Tuning a nanobody against a kinesin light chain

The starting design was a 116-residue nanobody set against a largely helical surface of kinesin light chain from Triparma, possibly a single domain of that protein. All structures and outcomes here are model predictions, untested by experiment. Numbering is sequential along each chain rather than following an antibody scheme.

Target sequence: MGYNELRSCKGKRGRVRNRLHVREAFGEENVVTLNTLNQLGCRLQENGELEESRKVKERCLAGQERVLGEDHKDTLATVMNLGAVYHELEDYEKALEYYERALKGYEKTLGRTHPSTLDTVMNIATVYMDGLKDFGKAE

Starting nanobody: EVQLVESGGGLVQAGGSLRLFCAASGFTFSSYSIAWLRQAPGKRREWVALILINGSTYYADSVKDRFTISRDNAKNTVSLQMNSLKPEDTAIYFCARWASSRSLLWGQGTQVTVSS

In silico complex, binder last:
Amino acid sequence: MGYNELRSCKGKRGRVRNRLHVREAFGEENVVTLNTLNQLGCRLQENGELEESRKVKERCLAGQERVLGEDHKDTLATVMNLGAVYHELEDYEKALEYYERALKGYEKTLGRTHPSTLDTVMNIATVYMDGLKDFGKAE
Amino acid sequence: EVQLVESGGGLVQAGGSLRLFCAASGFTFSSYSIAWLRQAPGKRREWVALILINGSTYYADSVKDRFTISRDNAKNTVSLQMNSLKPEDTAIYFCARWASSRSLLWGQGTQVTVSS
């Protein structure tokens, strides 16, 4: 795959295919496709193509939920990244929705003091601070 | 009408304690995550504490172990217990929730002044 860059740094296609078979493989939503969607979404975000990144990451998230489950670390990372994309789009309500979902999952799977959990808390705090940026001047 | 009103501020000596309250009308706190923020004169706004819908709480490093955020769903209030206060805690304190995708809802704030 030309864009099979790593979300999880994995290159094991065959063994991953066996897990997909067990978890009800879904055409475009198999693990290879999901890794490709994740990488595309990240590249779109880096290039400033935020709406396209959002669409791709939402598609990636839907597949990860079906294949890996809601609390899988790759699923939660995509949830957090969608929060960040919505944050950059200045859709702060949606950003908080995704960040709080990610935070709940990280608290459950990694604990309250884990770096991923604390990073998510800082992102939530930043949304509140951005929302208070000004009465007199938008940035 | 949807409103937030902060109260409980005042003048306190260093090392003392103070409890702030945030009262809501027109909505139920249990359905929202709530933040306490503060702004000292001439300083940038900073976050202080968060309480999430599920009840989880988080604190800025500068207030960790000294401040406690809590929610009383029956009274529809959020409070901030502030212990071991320092002059650096002097600020206007705000409670906030999101009102829409592009705005916060907050009150007028309550002044906390910590004297040496």
């Amino acid at each position: 795959m030309g864009y099979n860059e790593l979300r999880s740094c994995k290159g094991k296609r065959g063994r991953v295919r066996n897990r997909l078979h067990v978890r009800e493989a879904f055409g475009e939503e198999n693990v290879v496709t999901l890794n490709t969607l994740n990488q595309l979404g990240c590249r779109l975000q880096e290039n400033g193509e935020l709406e396209e990144s959002r669409k791709v990451k939402e598609r990636c998230l839907a597949g990860q939920e079906r294949v890996l489950g809601e609390d899988h670390k790759d699923t939660l990372a995509t949830v957090m990244n969608l929060g960040a994309v919505y944050h950059e789009l200045e859709d702060y309500e949606k950003a908080l929705e995704y960040y709080e979902r990610a935070l709940k999952g990280y608290e459950k799977t990694l604990g309250r003091t884990h770096p991923s959990t604390l990073d998510t808390v800082m992102n939530i705090a930043t949304v509140y601070m951005d929302g208070l940026k000004d009465f007199g001047k938008a940035e | 009408e949807v409103q937030l009103v902060e109260s409980g501020g005042g003048l306190v000596q260093a090392g003392g304690s103070l409890r702030l309250f945030c009262a809501a009308s027109g909505f139920t706190f249990s359905s929202y995550s709530i933040a306490w923020l503060r702004q000292a004169p001439g300083k940038r706004r900073e976050w202080v504490a968060l309480i999430l819908i599920n009840g989880s709480t988080y604190y800025a490093d500068s207030v960790k172990d000294r401040f406690t955020i809590s929610r009383d769903n029956a009274k529809n209030t959020v409070s901030l217990q502030m212990n071991s206060l320092k002059p650096e805690d002097t600020a206007i304190y705000f409670c906030a929730r999101w009102a829409s995708s592009r705005s916060l809802l907050w009150g007028q704030g309550t002044q906390v002044t910590v004297s040496s």

The binder used its framework as well as its three CDR loops. Framework residues Leu37, Arg45 and Trp106 gathered around target Leu132, while Trp47 covered target Val121, Ala125 and Met129. In CDR2, Asn54, Ser56 and Tyr58 all hydrogen-bonded to target Glu107. CDR1 met target Glu100 and Tyr128, and CDR3 reached the target loop containing Glu90 and Asp91. Each new design was made from, and compared with, the best so far, called the baseline.

With p.Ser33Met in CDR1, the nanobody ended up a stronger predicted binder. Serine had hydrogen-bonded to target Glu100. Methionine gave that up but reached target Ile124, and the backbone hydrogen bond to target Tyr128 survived. The added nonpolar contact apparently outweighed the polar losses, which included binder Arg102's salt bridge to target Glu90 and binder Ser101's backbone bond to target Tyr92. This design became the baseline.

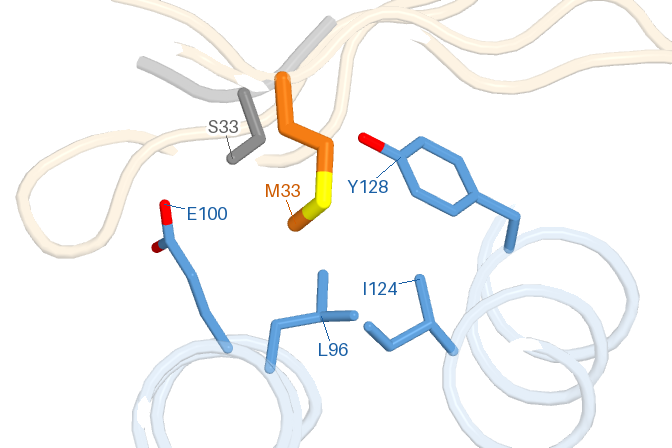
The p.Ser33Met swap near target Leu96, Glu100, Ile124 and Tyr128, with the old side chain gray, the new one orange and target residues blue. Each close-up shows one of several predicted models, with close polar atoms joined by dashes; the description keeps to bonds found in a majority of the models.

The CDR2 swap p.Ile53Thr was a predicted gain for binding. Isoleucine had only grazed target Glu100, whereas threonine hydrogen-bonded to both Glu100 and Lys104 of the target. A small hydroxyl-bearing side chain probably suited this charged pair better than a hydrocarbon did. Thr53 was carried forward.

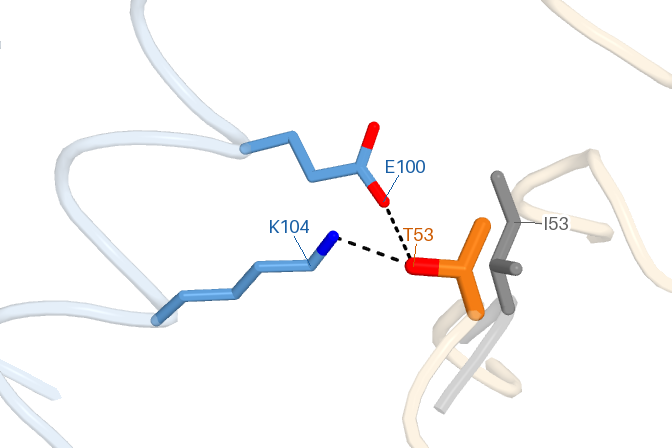
The p.Ile53Thr swap beside target Glu100 and Lys104.

The complex bearing p.Leu104Arg in CDR3 was predicted to be about as tight as the baseline. Leucine had rested against target Tyr128, Gly131 and Phe135, while arginine merely brushed Phe135. The contacts do not explain why that loss cost so little. Leucine stayed.

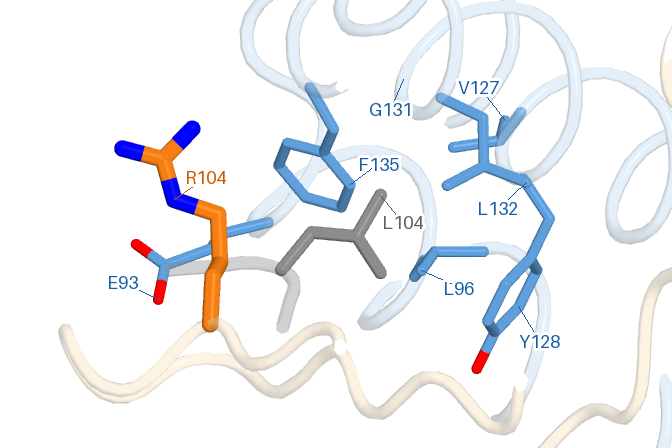
The p.Leu104Arg swap near target Tyr128, Gly131, Leu132 and Phe135.

Together, p.Met33Tyr and p.Tyr58Trp were predicted to weaken binding greatly. The design could not be placed reliably on the target. In the baseline, Met33 lay against target Leu96, Glu100 and Ile124, and Tyr58 sat among target Leu103, Arg112, Thr117, Leu118 and Val121 while bonding to Glu107. Either bulkier ring may have crowded its site, and neither was kept.

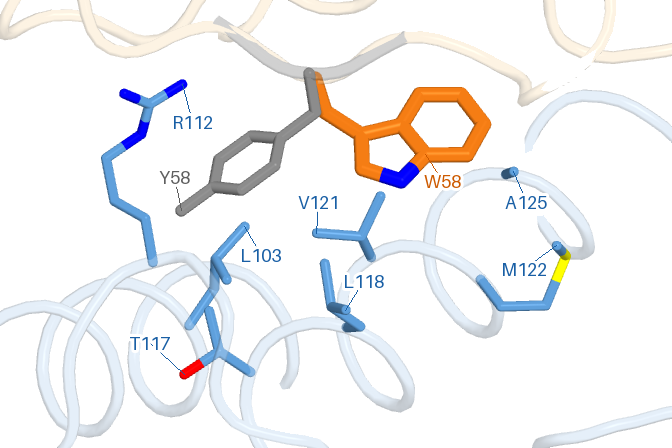
The p.Tyr58Trp swap near target Leu103, Arg112 and Val121, with the variant overlaid on the earlier pose.

The design with p.Ala35Leu and p.Tyr58Asn was predicted to associate far less readily than the baseline. Again no trustworthy binding position emerged. Ala35 in CDR1 had touched target Tyr128, perhaps leaving little room for leucine, and asparagine lacked Tyr58's ring and reach. Either could have been responsible, and both were dropped.

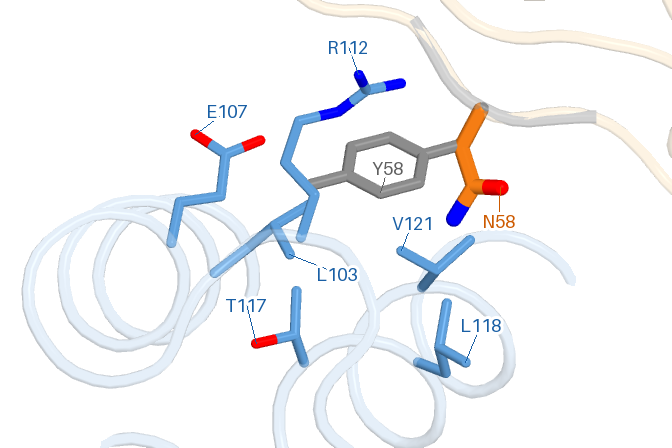
The p.Tyr58Asn swap near target Leu103, Glu107 and Arg112, with the variant overlaid on the earlier pose.

For this binder, p.Met33Arg hindered predicted binding. Arginine kept the contact with target Leu96 and formed a salt bridge to target Glu100, but no longer reached target Ile124. Elsewhere, binder Asn54 lost its hydrogen bond to target Glu107. As with serine, a polar link to Glu100 seemed worth less than methionine's nonpolar fit, so Met33 remained.

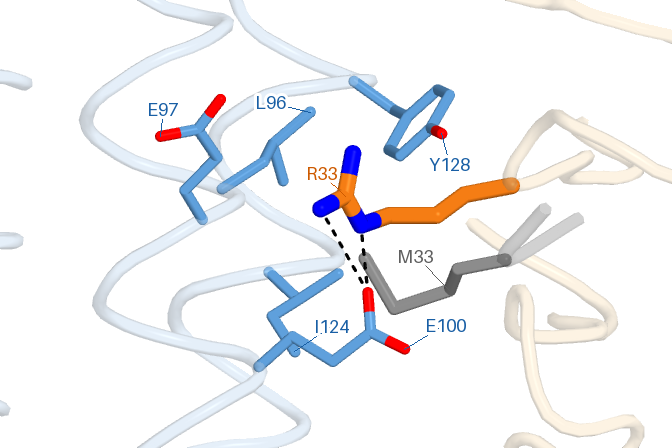
The p.Met33Arg swap among target Leu96, Glu97, Glu100, Ile124 and Tyr128.

With p.Ala96Phe and p.Ser100Arg, both in CDR3, the nanobody ended up a much weaker predicted binder. Phenylalanine added target Leu132 to alanine's contact with target Tyr128, and arginine met target Glu93 where serine had no lasting partner. Binder Trp106 also reached target Lys137. These gains do not explain the decline, a reminder that more contact need not mean a better fit. The baseline stood.

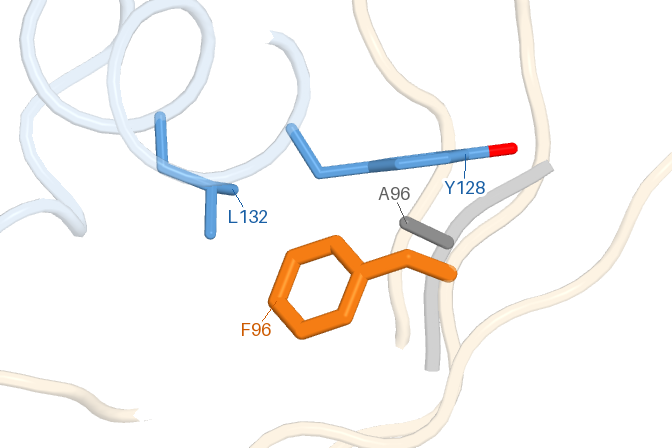
The p.Ala96Phe swap beside target Tyr128 and Leu132.

Combining p.Ile34Met in CDR1 with p.Arg102Asp in CDR3 was a large predicted loss for binding. Ile34 had skimmed target Tyr128 and Arg102 had skimmed target Glu93, and neither replacement held a contact. Aspartate may have been repelled by that acidic stretch, or methionine may have disturbed the nanobody's core, where position 34 usually points. Both were discarded.

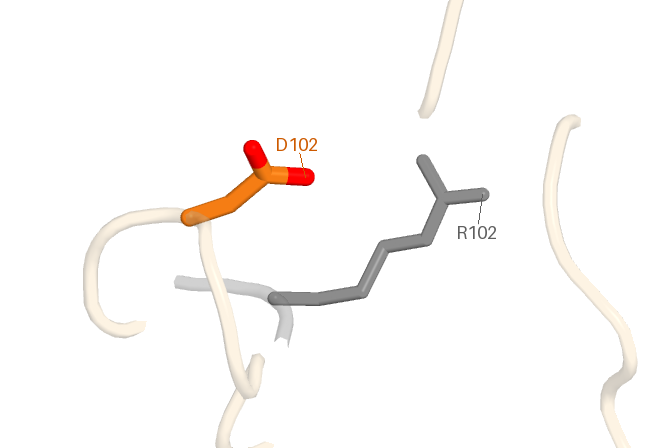
The p.Arg102Asp swap, with the old binder overlaid on the new pose and no target residue close enough to draw.

The complex bearing p.Thr53Glu was predicted to be looser than the baseline. Threonine's hydrogen bonds to target Glu100 and Lys104 disappeared, glutamate found no stable partner, and the binder shifted. Extra length and repulsion from Glu100 may have outweighed any attraction to Lys104. Thr53 was retained.

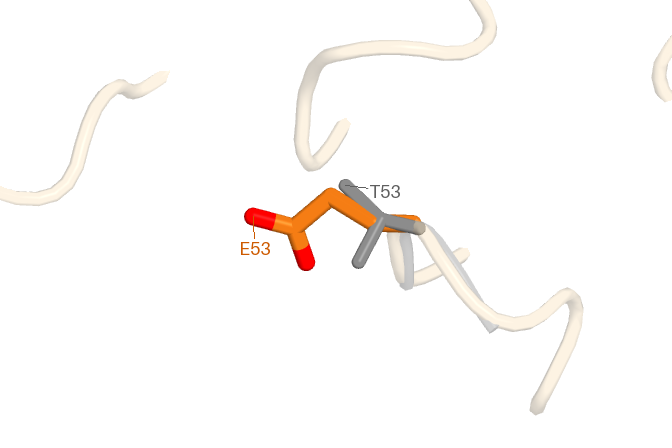
The p.Thr53Glu swap, with the old binder overlaid on the new pose and no target residue within drawing range.

The pair p.Leu50Phe and p.Ala99Glu was predicted to weaken binding sharply. The complex had no dependable arrangement. Leu50 in CDR2 had leaned on target Ile124, and Ala99 in CDR3 had lightly touched target Glu93. Crowding at the first site and like charges at the second were both plausible causes. Neither swap went forward.

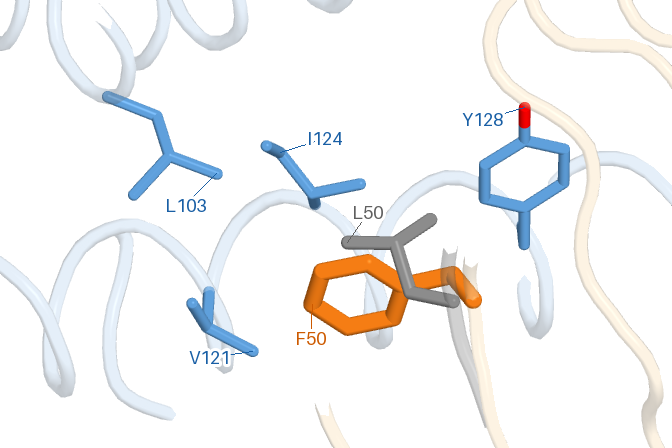
The p.Leu50Phe swap near target Leu103, Val121, Ile124 and Tyr128, with the variant overlaid on the earlier pose.

The p.Tyr58Val design was predicted to associate less readily than the baseline. Valine lost tyrosine's contacts, including the hydrogen bond to target Glu107, and met target Met122 and Ala125 instead. As the binder shifted, its Trp47 left target Val121 and Ala125, and its Arg45 left target Leu132. This suggested that Tyr58 helped position the whole interface, and it stayed.

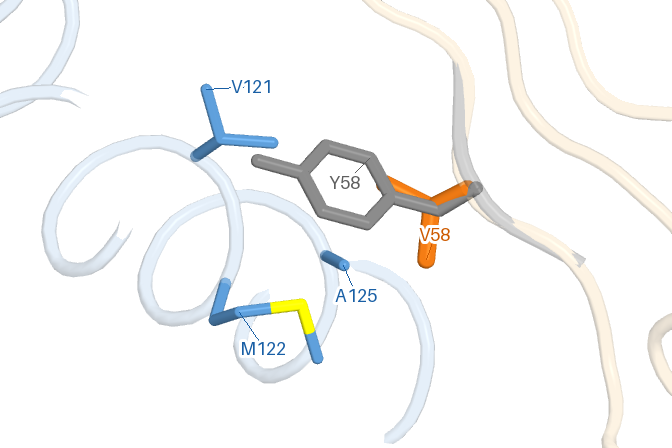
The p.Tyr58Val swap near target Val121, Met122 and Ala125, with the old binder overlaid on the new pose.

Making p.Leu52Ser and p.Leu104Val together severely hindered predicted binding. Serine in CDR2 lost Leu52's hydrophobic contact with target Leu103. Val104 touched target Gly131 and Leu132 but lacked leucine's contacts with target Tyr128 and Phe135. Both swaps trimmed nonpolar surface, and this design alone could not divide the blame. It was set aside.

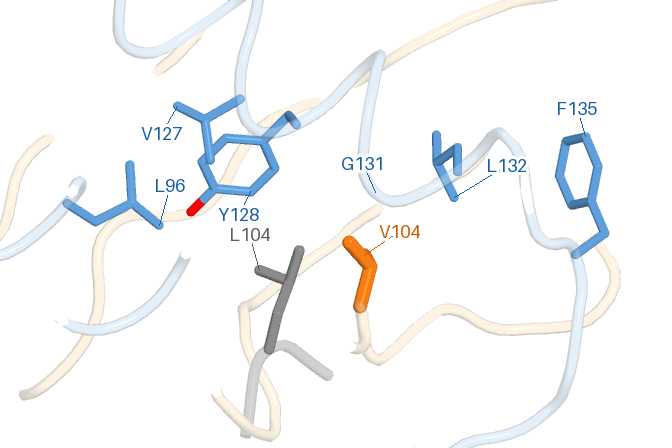
The p.Leu104Val swap near target Tyr128, Gly131, Leu132 and Phe135.

With p.Ser31Asp and p.Leu104Val, the nanobody ended up a stronger predicted binder. Neither serine nor aspartate at CDR1 position 31 engaged the target consistently. Valine this time kept target Tyr128 and Gly131, trading Phe135 for Leu132. The contacts do not clearly explain the gain, but valine was evidently tolerable, pointing to p.Leu52Ser as the likelier problem in the previous design. Both swaps entered the baseline.

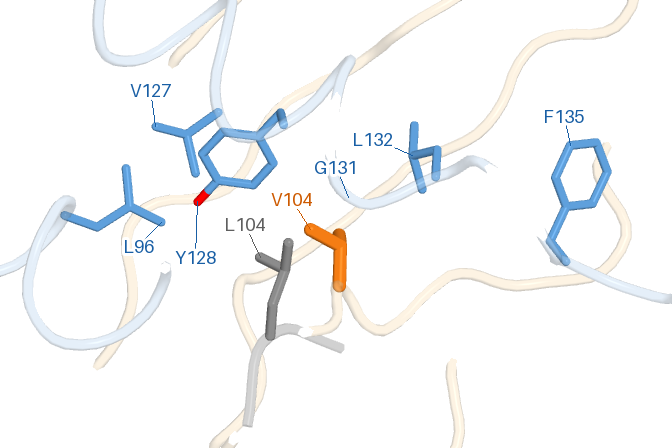
The p.Leu104Val swap beside target Val127, Tyr128, Gly131 and Leu132.

On its own, p.Tyr58Leu was a large predicted loss for binding. No reliable binding position was found. Leucine offered neither an aromatic face for the site around target Leu103, Arg112 and Val121 nor a hydroxyl for target Glu107. Hydrophobic character alone seemed insufficient, and tyrosine remained.

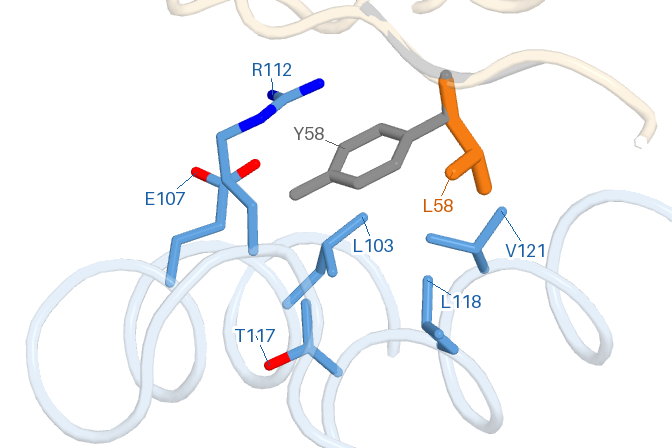
The p.Tyr58Leu swap near target Leu103, Glu107, Arg112 and Val121, with the variant overlaid on the earlier pose.

The complex bearing p.Trp98Pro and p.Val104Leu was predicted to be tighter than the baseline. Proline kept tryptophan's contact with target Leu96 but not Glu93. The restored leucine added target Tyr92 to valine's contacts. Binder Arg102 gained contact with target Asp91 and a backbone hydrogen bond to Tyr92, although binder Trp106 left target Phe135. Proline may have steadied CDR3 in a useful shape, but neither swap was isolated. Both were carried forward.

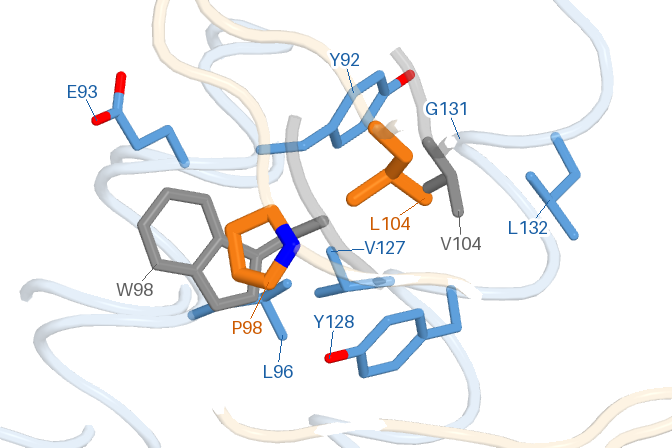
The p.Trp98Pro and p.Val104Leu swaps near target Tyr92, Leu96, Tyr128 and Leu132.

Jointly, p.Tyr58His and p.Ser103Leu were predicted to weaken binding greatly. Histidine preserved the hydrogen bond to target Glu107 and contacts with target Leu103 and Val121, but lost target Arg112. CDR3 position 103 went from grazing target Tyr92 to resting on target Phe135. Binder Arg45, Trp47 and Leu50 also lost interactions with target Leu132, Met129 and Tyr128, respectively. Either swap may have unsettled the interface, and neither was kept.

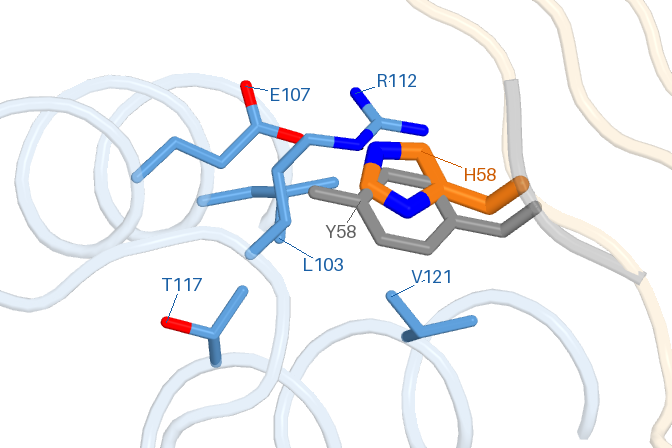
The p.Tyr58His swap near target Leu103, Glu107, Arg112 and Val121.

The best design overall carried p.Ser31Asp, p.Ser33Met, p.Ile53Thr and p.Trp98Pro, with leucine back at position 104. It was predicted to bind far better than the start, and its interface was modelled with confidence.

Final nanobody: EVQLVESGGGLVQAGGSLRLFCAASGFTFSDYMIAWLRQAPGKRREWVALILTNGSTYYADSVKDRFTISRDNAKNTVSLQMNSLKPEDTAIYFCARPASSRSLLWGQGTQVTVSS

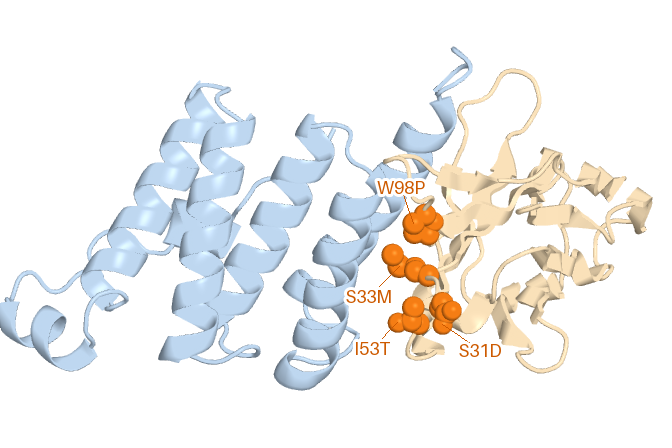
The whole final complex, with the target pale blue, the binder pale orange and side chains that differ from the start as orange spheres.

Against this target, the predictions favored nonpolar coverage of the helices, bordered by well-placed hydrogen bonds. Binder position 58 preferred tyrosine, which joined contact with target Leu103, Arg112 and Val121 to a bond with target Glu107. Position 33 favored flexible, nonpolar methionine against target Leu96 and Ile124, and position 53 favored small, neutral threonine between target Glu100 and Lys104. The best design also kept Leu50 and Leu52 on the target's hydrophobic patch, Asn54 and Ser56 at target Glu107, Arg102 salt-bridged to target Asp91, and the framework contacts around target Met129 and Leu132. Position 104 was more forgiving, while Asp31 and Pro98 helped only as members of pairs, so their individual worth remained uncertain.

The predictions argued against replacing Tyr58, or placing arginine at 33 or glutamate at 53. On the less certain evidence of paired swaps, they also discouraged extra bulk at binder positions 35, 50 and 96, shrinking Leu52, and adding acidic side chains at 99 or 102 near target Glu93.